Scientist: How does a binder grip a site where greasy loop residues lie among charged side chains and exposed backbone? The target is the C2 domain of human PI3K gamma (phosphatidylinositol 4,5-bisphosphate 3-kinase catalytic subunit gamma), and the binder is a nanobody.

The target sequence is: CDRKFRVKIRGIDIPVLPRNTDLTVFVEANIQHGQQVLCQRRTSPKPFTEEVLWNVWLEFSIKIKDLPKGALLNLQIYCGKAPALSSKASAESPSSESKGKVQLLYYVNLLLIDHRFLLRRGEYVLHMWQISGKGEDQGSFNADKLTSATNPDKENSMSISILLD

The starting nanobody is: EVQLVESGGGLVQPGGSLRLSCAASGFTFSTYAMSWVRQAPGKGLEWIGRIVNGFPPDYNPSLESLVTISRDNSKNTLYLQMNSLRAEDTATYYCARVRRPRGARPGTYVMDVWGQGTTVTVSS

Here is the predicted structure of the unmutated complex.
């Protein structure tokens, strides 16, 4: 197919969230192959609650026909107090910077092309992995093992709902 | 089987400090929020606070200055540090596992597993 790859981010659902957080949350979607991020897109930030809905299509610059075998959709959840979106952000470079950085909290991988060389399509509710504080970057290791199917706690994990067409 | 076991209770003098522990087993501790709750003799349950992995604890405002909740996921253990104890802090202290029931609206939580409690007595 000559069309660009896209994914609809419907939303996220987290079982329990601290009360009265003044945090925002966004989804970063990466197309990965091996250790490389081929393309990246993000949702707008929204207030971080137990259920957050975007219902937005993220369109990547890579065409479906150009997706390599083994390409992963890597979904990451970031939170922070100062998402760049609403601030006059791209603040003058040097120094005026904020230390309010975003923090990676959750991630999950989905293999995009199945064993029959067909692109995965349809609706998915993916159970995400929580960052353990071990410092592993999702883009930097073999992600076969960190899928929804391998998540041991499907009843009490954060989930992300997506659509692939 | 899911179990929670509190320990560390006992007699302590007013102004003293005490740390309670809650050992968890039978479930993936790091993915669950955890709470401390206490019950003074003849009184109802009083929520102390809750800790969600990756976030600072939430506390009952009336107790926030007296307590600190922490967890060690490598030991599957929840902690309650209490300082400057007063006679009114005499109670049985329970730990509980928190979850959102399937199909529940956001903000609707239950404490689905409780320990048997450990008793703290603050007395001269």

Colleague: The structures are modelled, so every binding effect is a prediction, not a measurement. Numbering runs sequentially along each chain and follows no antibody scheme.

Scientist: The first step pairs V52->F in CDR2 with Y109->V in CDR3. Is that favourable for binding?

Colleague: Yes, it is predicted to be favourable, and it becomes the baseline. Binder F52 reaches target V16 and L17 as well as P18. Binder V109 still touches target V16 but gives up tyrosine's hydrogen bonds to E50 and the L17 backbone. Wider hydrophobic coverage may outweigh that loss, though neither substitution can be credited alone.

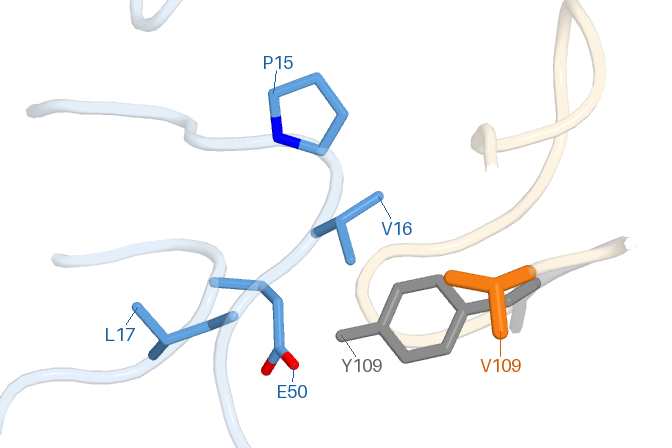
Y109->V beside target P15, V16, L17 and E50, with the old side chain gray, the new one orange and target residues blue. The close-ups each come from a single predicted structure, whose polar contacts are dashed; only those that persist from model to model count as bonds in the text.

Scientist: Does D58->Q in CDR2 enhance affinity over the baseline?

Colleague: No, predicted affinity is greatly diminished. Binder D58 rests against target P18 and R19 and hydrogen-bonds to the R19 backbone. Its charge may suit that arginine, but the variant has no reliable pose to check this against.

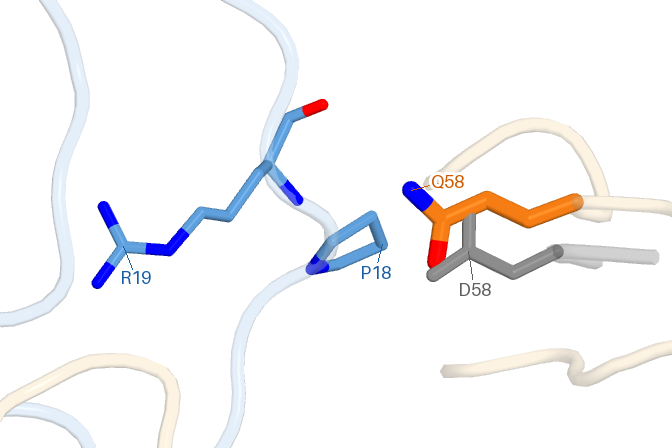
D58->Q beside target P18 and R19.

Scientist: What is the expected outcome of P106->R in CDR3?

Colleague: Probably diminished binding. Proline touches target E51, while arginine reaches D13, E50 and E51 and forms salt bridges with D13 and E51. Those contacts look attractive and don't explain the result. Perhaps the loop needs proline's stiffness.

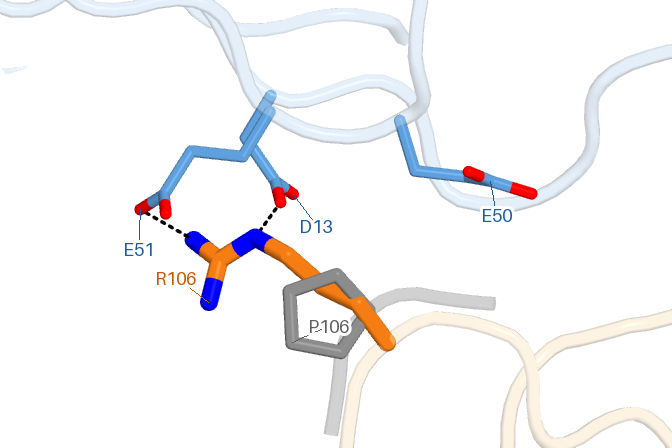
P106->R beside target D13, E50 and E51.

Scientist: And the expected affinity change for P106->H?

Colleague: A decrease. Histidine meets the same acidic patch and hydrogen-bonds to target D13, but binder A33 and V98 come away from target V16. Both replacements fit the idea that proline shapes the loop.

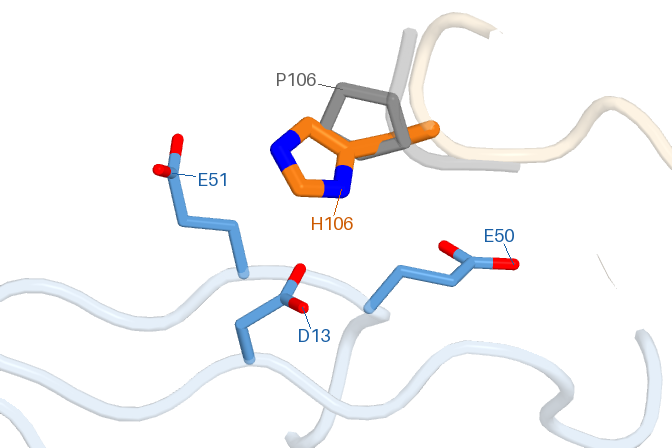
P106->H beside target D13, E50 and E51.

Scientist: Is Y32->K in CDR1, together with F52->M, a favourable change?

Colleague: No, it is predicted to be strongly unfavourable. In the baseline, binder Y32 lies against target N156, and binder F52 covers target V16, L17 and P18. With both rings replaced by flexible chains, the complex cannot be placed with confidence, and the blame cannot be divided.

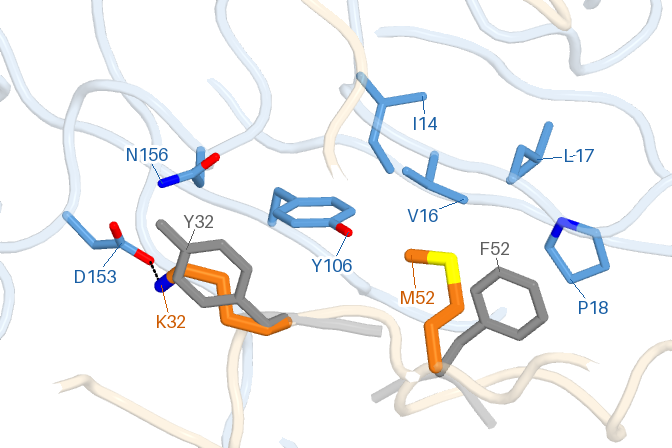
F52->M and Y32->K with target V16, L17, P18, D153 and N156.

Scientist: Does A33->P in CDR1 show enhanced affinity?

Colleague: No, computed affinity is diminished. Either residue touches target V16, but binder P106 loses contact with target E51. Proline's constrained backbone may shift how the loops sit.

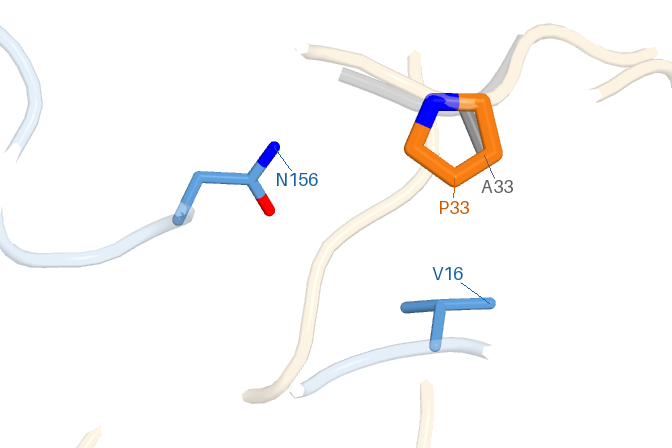
A33->P beside target V16 and N156.

Scientist: What outcome is expected when A33->P comes with G107->D in CDR3?

Colleague: Probably much weaker binding, with no trustworthy pose. Binder G107 just grazes target E50, so aspartate could bring charge repulsion or crowd a turn suited to glycine. The pair fares worse than A33->P alone, which suggests that aspartate adds harm.

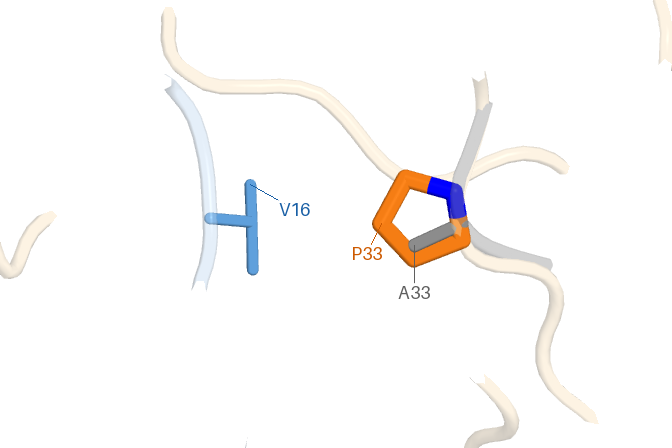
A33->P beside target V16.

Scientist: What affinity change is expected for N53->W in CDR2?

Colleague: None to speak of, so the baseline stays. Asparagine contacts target Q130 and bonds to it through its own backbone. Tryptophan spreads over target L105, Q130 and I131 and bonds to the I131 backbone instead. Losses elsewhere, including binder R99's salt bridge to target E155, may offset the added surface.

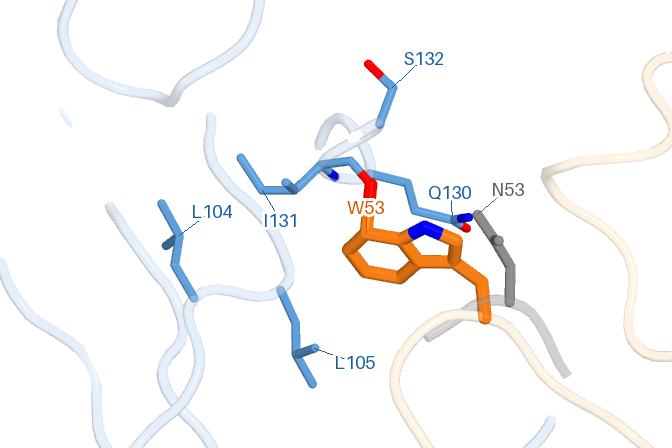
N53->W beside target L105, Q130 and I131.

Scientist: Could you say whether T31->H in CDR1 is favourable?

Colleague: No, the prediction is highly unfavourable. Binder T31 hydrogen-bonds to target D153, and its backbone bonds to target N156. The ring may be too bulky there, though the variant's placement is too uncertain to tell.

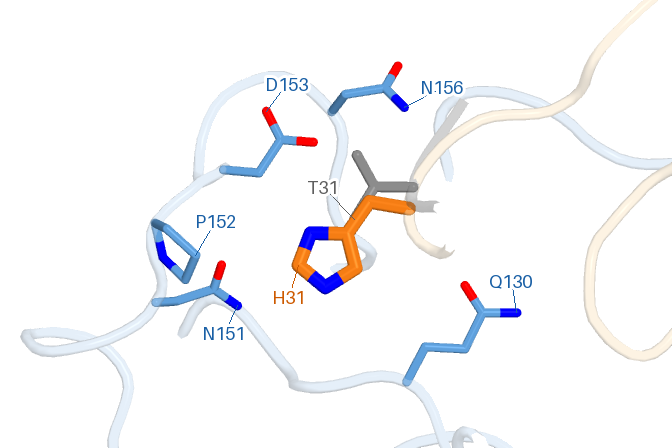
T31->H beside target P152, D153 and N156.

Scientist: Does V109->H enhance affinity over the baseline?

Colleague: Yes, modelled affinity is enhanced, and this substitution is carried forward. Histidine keeps the contact with target V16 and adds hydrogen bonds to E50 and the P15 backbone. Target E50 also gains a salt bridge from binder R100 and a backbone hydrogen bond from binder G107. This network apparently outweighs binder D58 losing its hold on target P18 and R19.

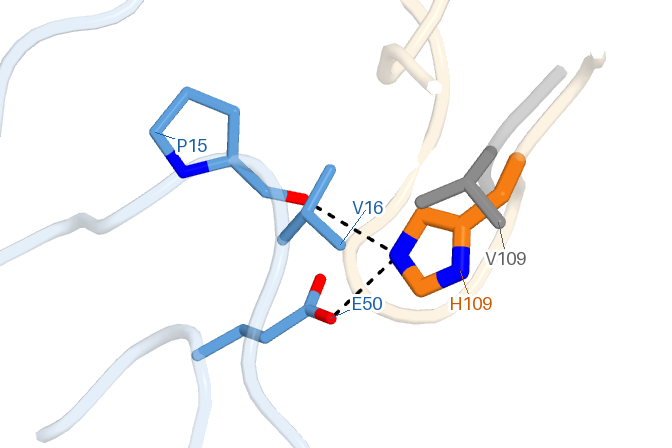
V109->H beside target P15, V16 and E50.

Scientist: What is the expected outcome of F52->Y?

Colleague: Probably improved binding, and tyrosine joins the baseline. Both rings cover target V16, L17 and P18, and the hydroxyl makes no new hydrogen bond to the target, so the contacts leave the gain unexplained.

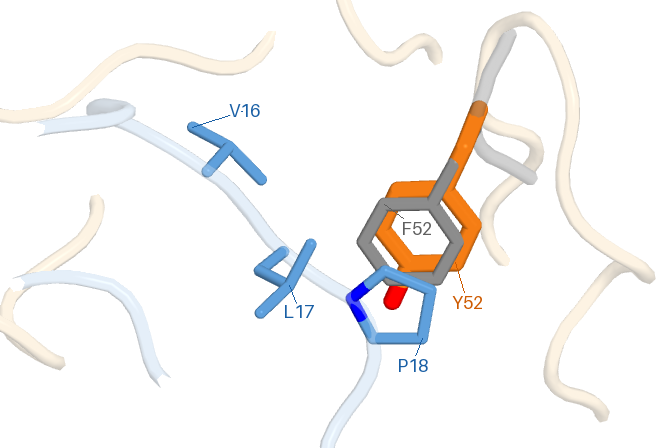
F52->Y beside target V16, L17 and P18.

Scientist: What affinity change is expected for T31->S?

Colleague: Essentially none, and threonine stays. Serine keeps the hydrogen bonds to target D153 and N156 while giving up the packing against D153. Set beside histidine, this suggests that a small hydroxyl side chain suffices and the methyl is dispensable.

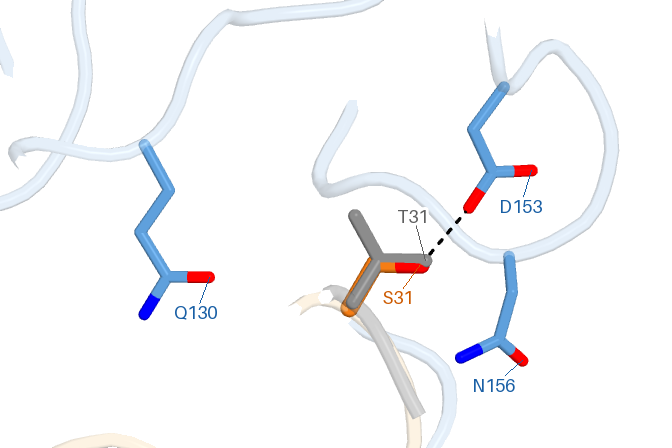
T31->S beside target Q130, D153 and N156.

Scientist: Is N53->W favourable on this baseline, with binder Y52 and H109 present?

Colleague: No, here it is predicted to be unfavourable. Tryptophan lies against target I14, L105, Y106 and Q130 but forfeits asparagine's hydrogen bonds to Q130. Binder H109 also loses its bond to the target P15 backbone. A previously neutral substitution may now disturb a polar network that the earlier baseline lacks.

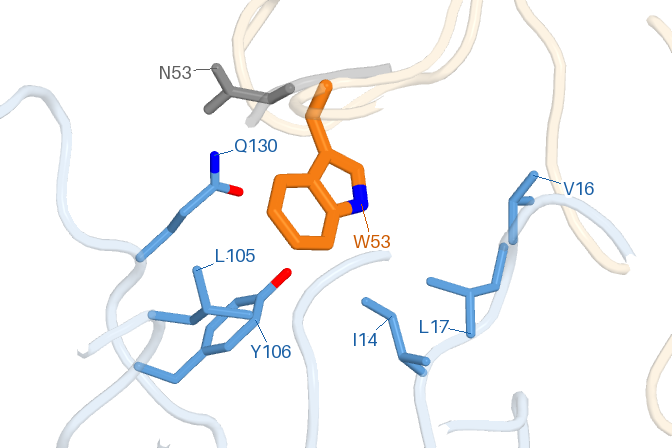
N53->W beside target I14, L105, Y106 and Q130.

Scientist: Does T28->L in CDR1 show enhanced affinity?

Colleague: No, predicted affinity is comparable, and it isn't kept. Threonine rests on target D153, whereas leucine only brushes P152 and D153. This contact seems to contribute little.

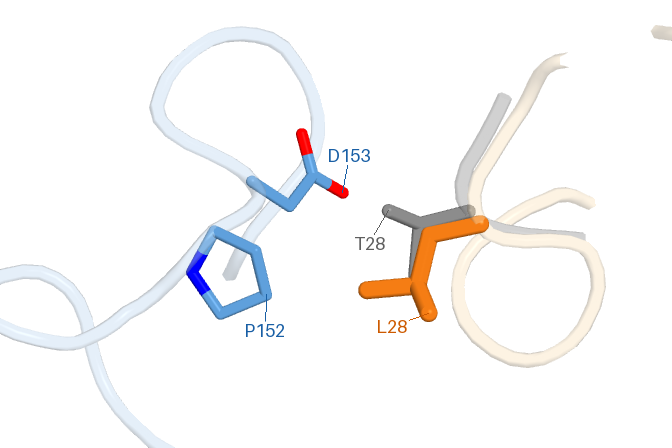
T28->L beside target P152 and D153.

Scientist: What is the expected outcome of Y52->V, restoring the starting residue?

Colleague: Probably unchanged binding, so tyrosine remains. Valine now reaches target V16, L17 and P18 too, and binder R50 regains its contact with target V16 and its bond to the L17 backbone. Neighbours may compensate for the smaller side chain, so a ring appears unnecessary here.

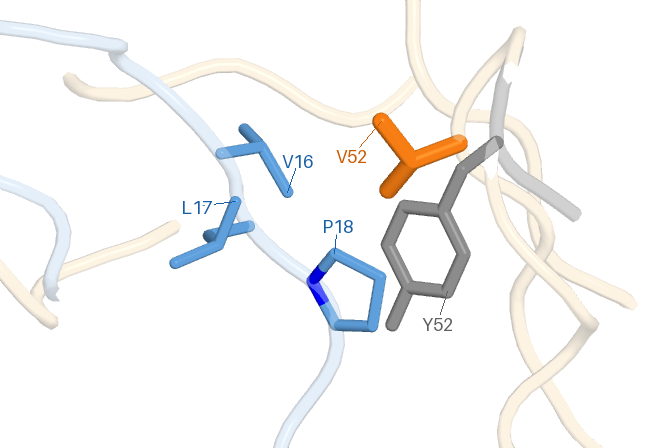
Y52->V beside target V16, L17 and P18.

Scientist: And the expected affinity change for N53->Y?

Colleague: A decrease. Tyrosine touches target I14, Y106 and Q130, trading the hydrogen bonds to Q130 for a bond to Y106. Binder H109 again loses the target P15 backbone. As with tryptophan on this baseline, extra aromatic surface seems a poor exchange for those polar contacts.

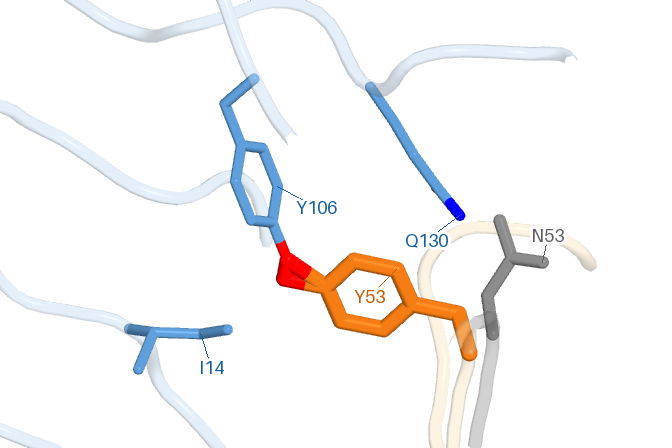
N53->Y beside target I14, Y106 and Q130.

Scientist: Which design comes out best overall?

Colleague: The one carrying V52->Y and Y109->H relative to the start. It is predicted to bind far better than the starting nanobody, with moderate confidence in the modelled interface.

Its sequence is: EVQLVESGGGLVQPGGSLRLSCAASGFTFSTYAMSWVRQAPGKGLEWIGRIYNGFPPDYNPSLESLVTISRDNSKNTLYLQMNSLRAEDTATYYCARVRRPRGARPGTHVMDVWGQGTTVTVSS

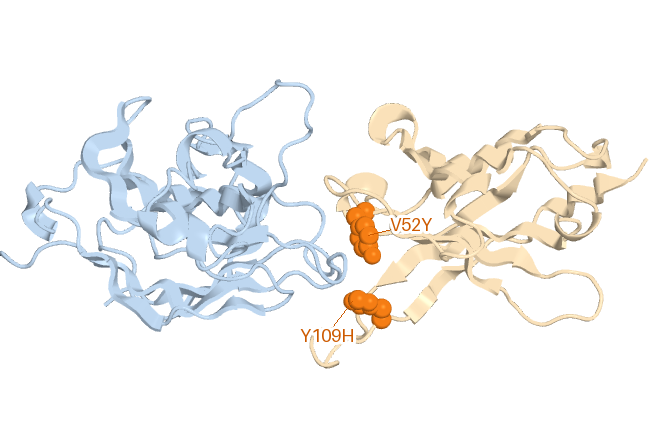
The final complex, with the target pale blue, the binder pale orange and the side chains that differ from the start as orange spheres.

Scientist: So what does this target want from a binder?

Colleague: The predictions favour hydrophobic cover over target V16, L17 and P18, bordered by well-placed polar contacts. Binder A33, Y52, F55 and V98 supply the cover, although F55 and V98 are never varied. At binder position 52, tyrosine is preferred to phenylalanine, and valine does about as well as tyrosine. At 109, histidine is favoured over valine, linking the target P15 backbone and E50, while binder R100 pairs with target D13 and E50.

They also favour a small hydroxyl residue at binder position 31, facing target D153, asparagine at 53, facing target Q130, and keeping binder D58, P106 and G107. They argue against histidine at 31, proline at 33, the Y32->K and F52->M pair, and large aromatics at 53 once binder Y52 and H109 are present. Added contacts, even salt bridges, do not by themselves mean better predicted binding.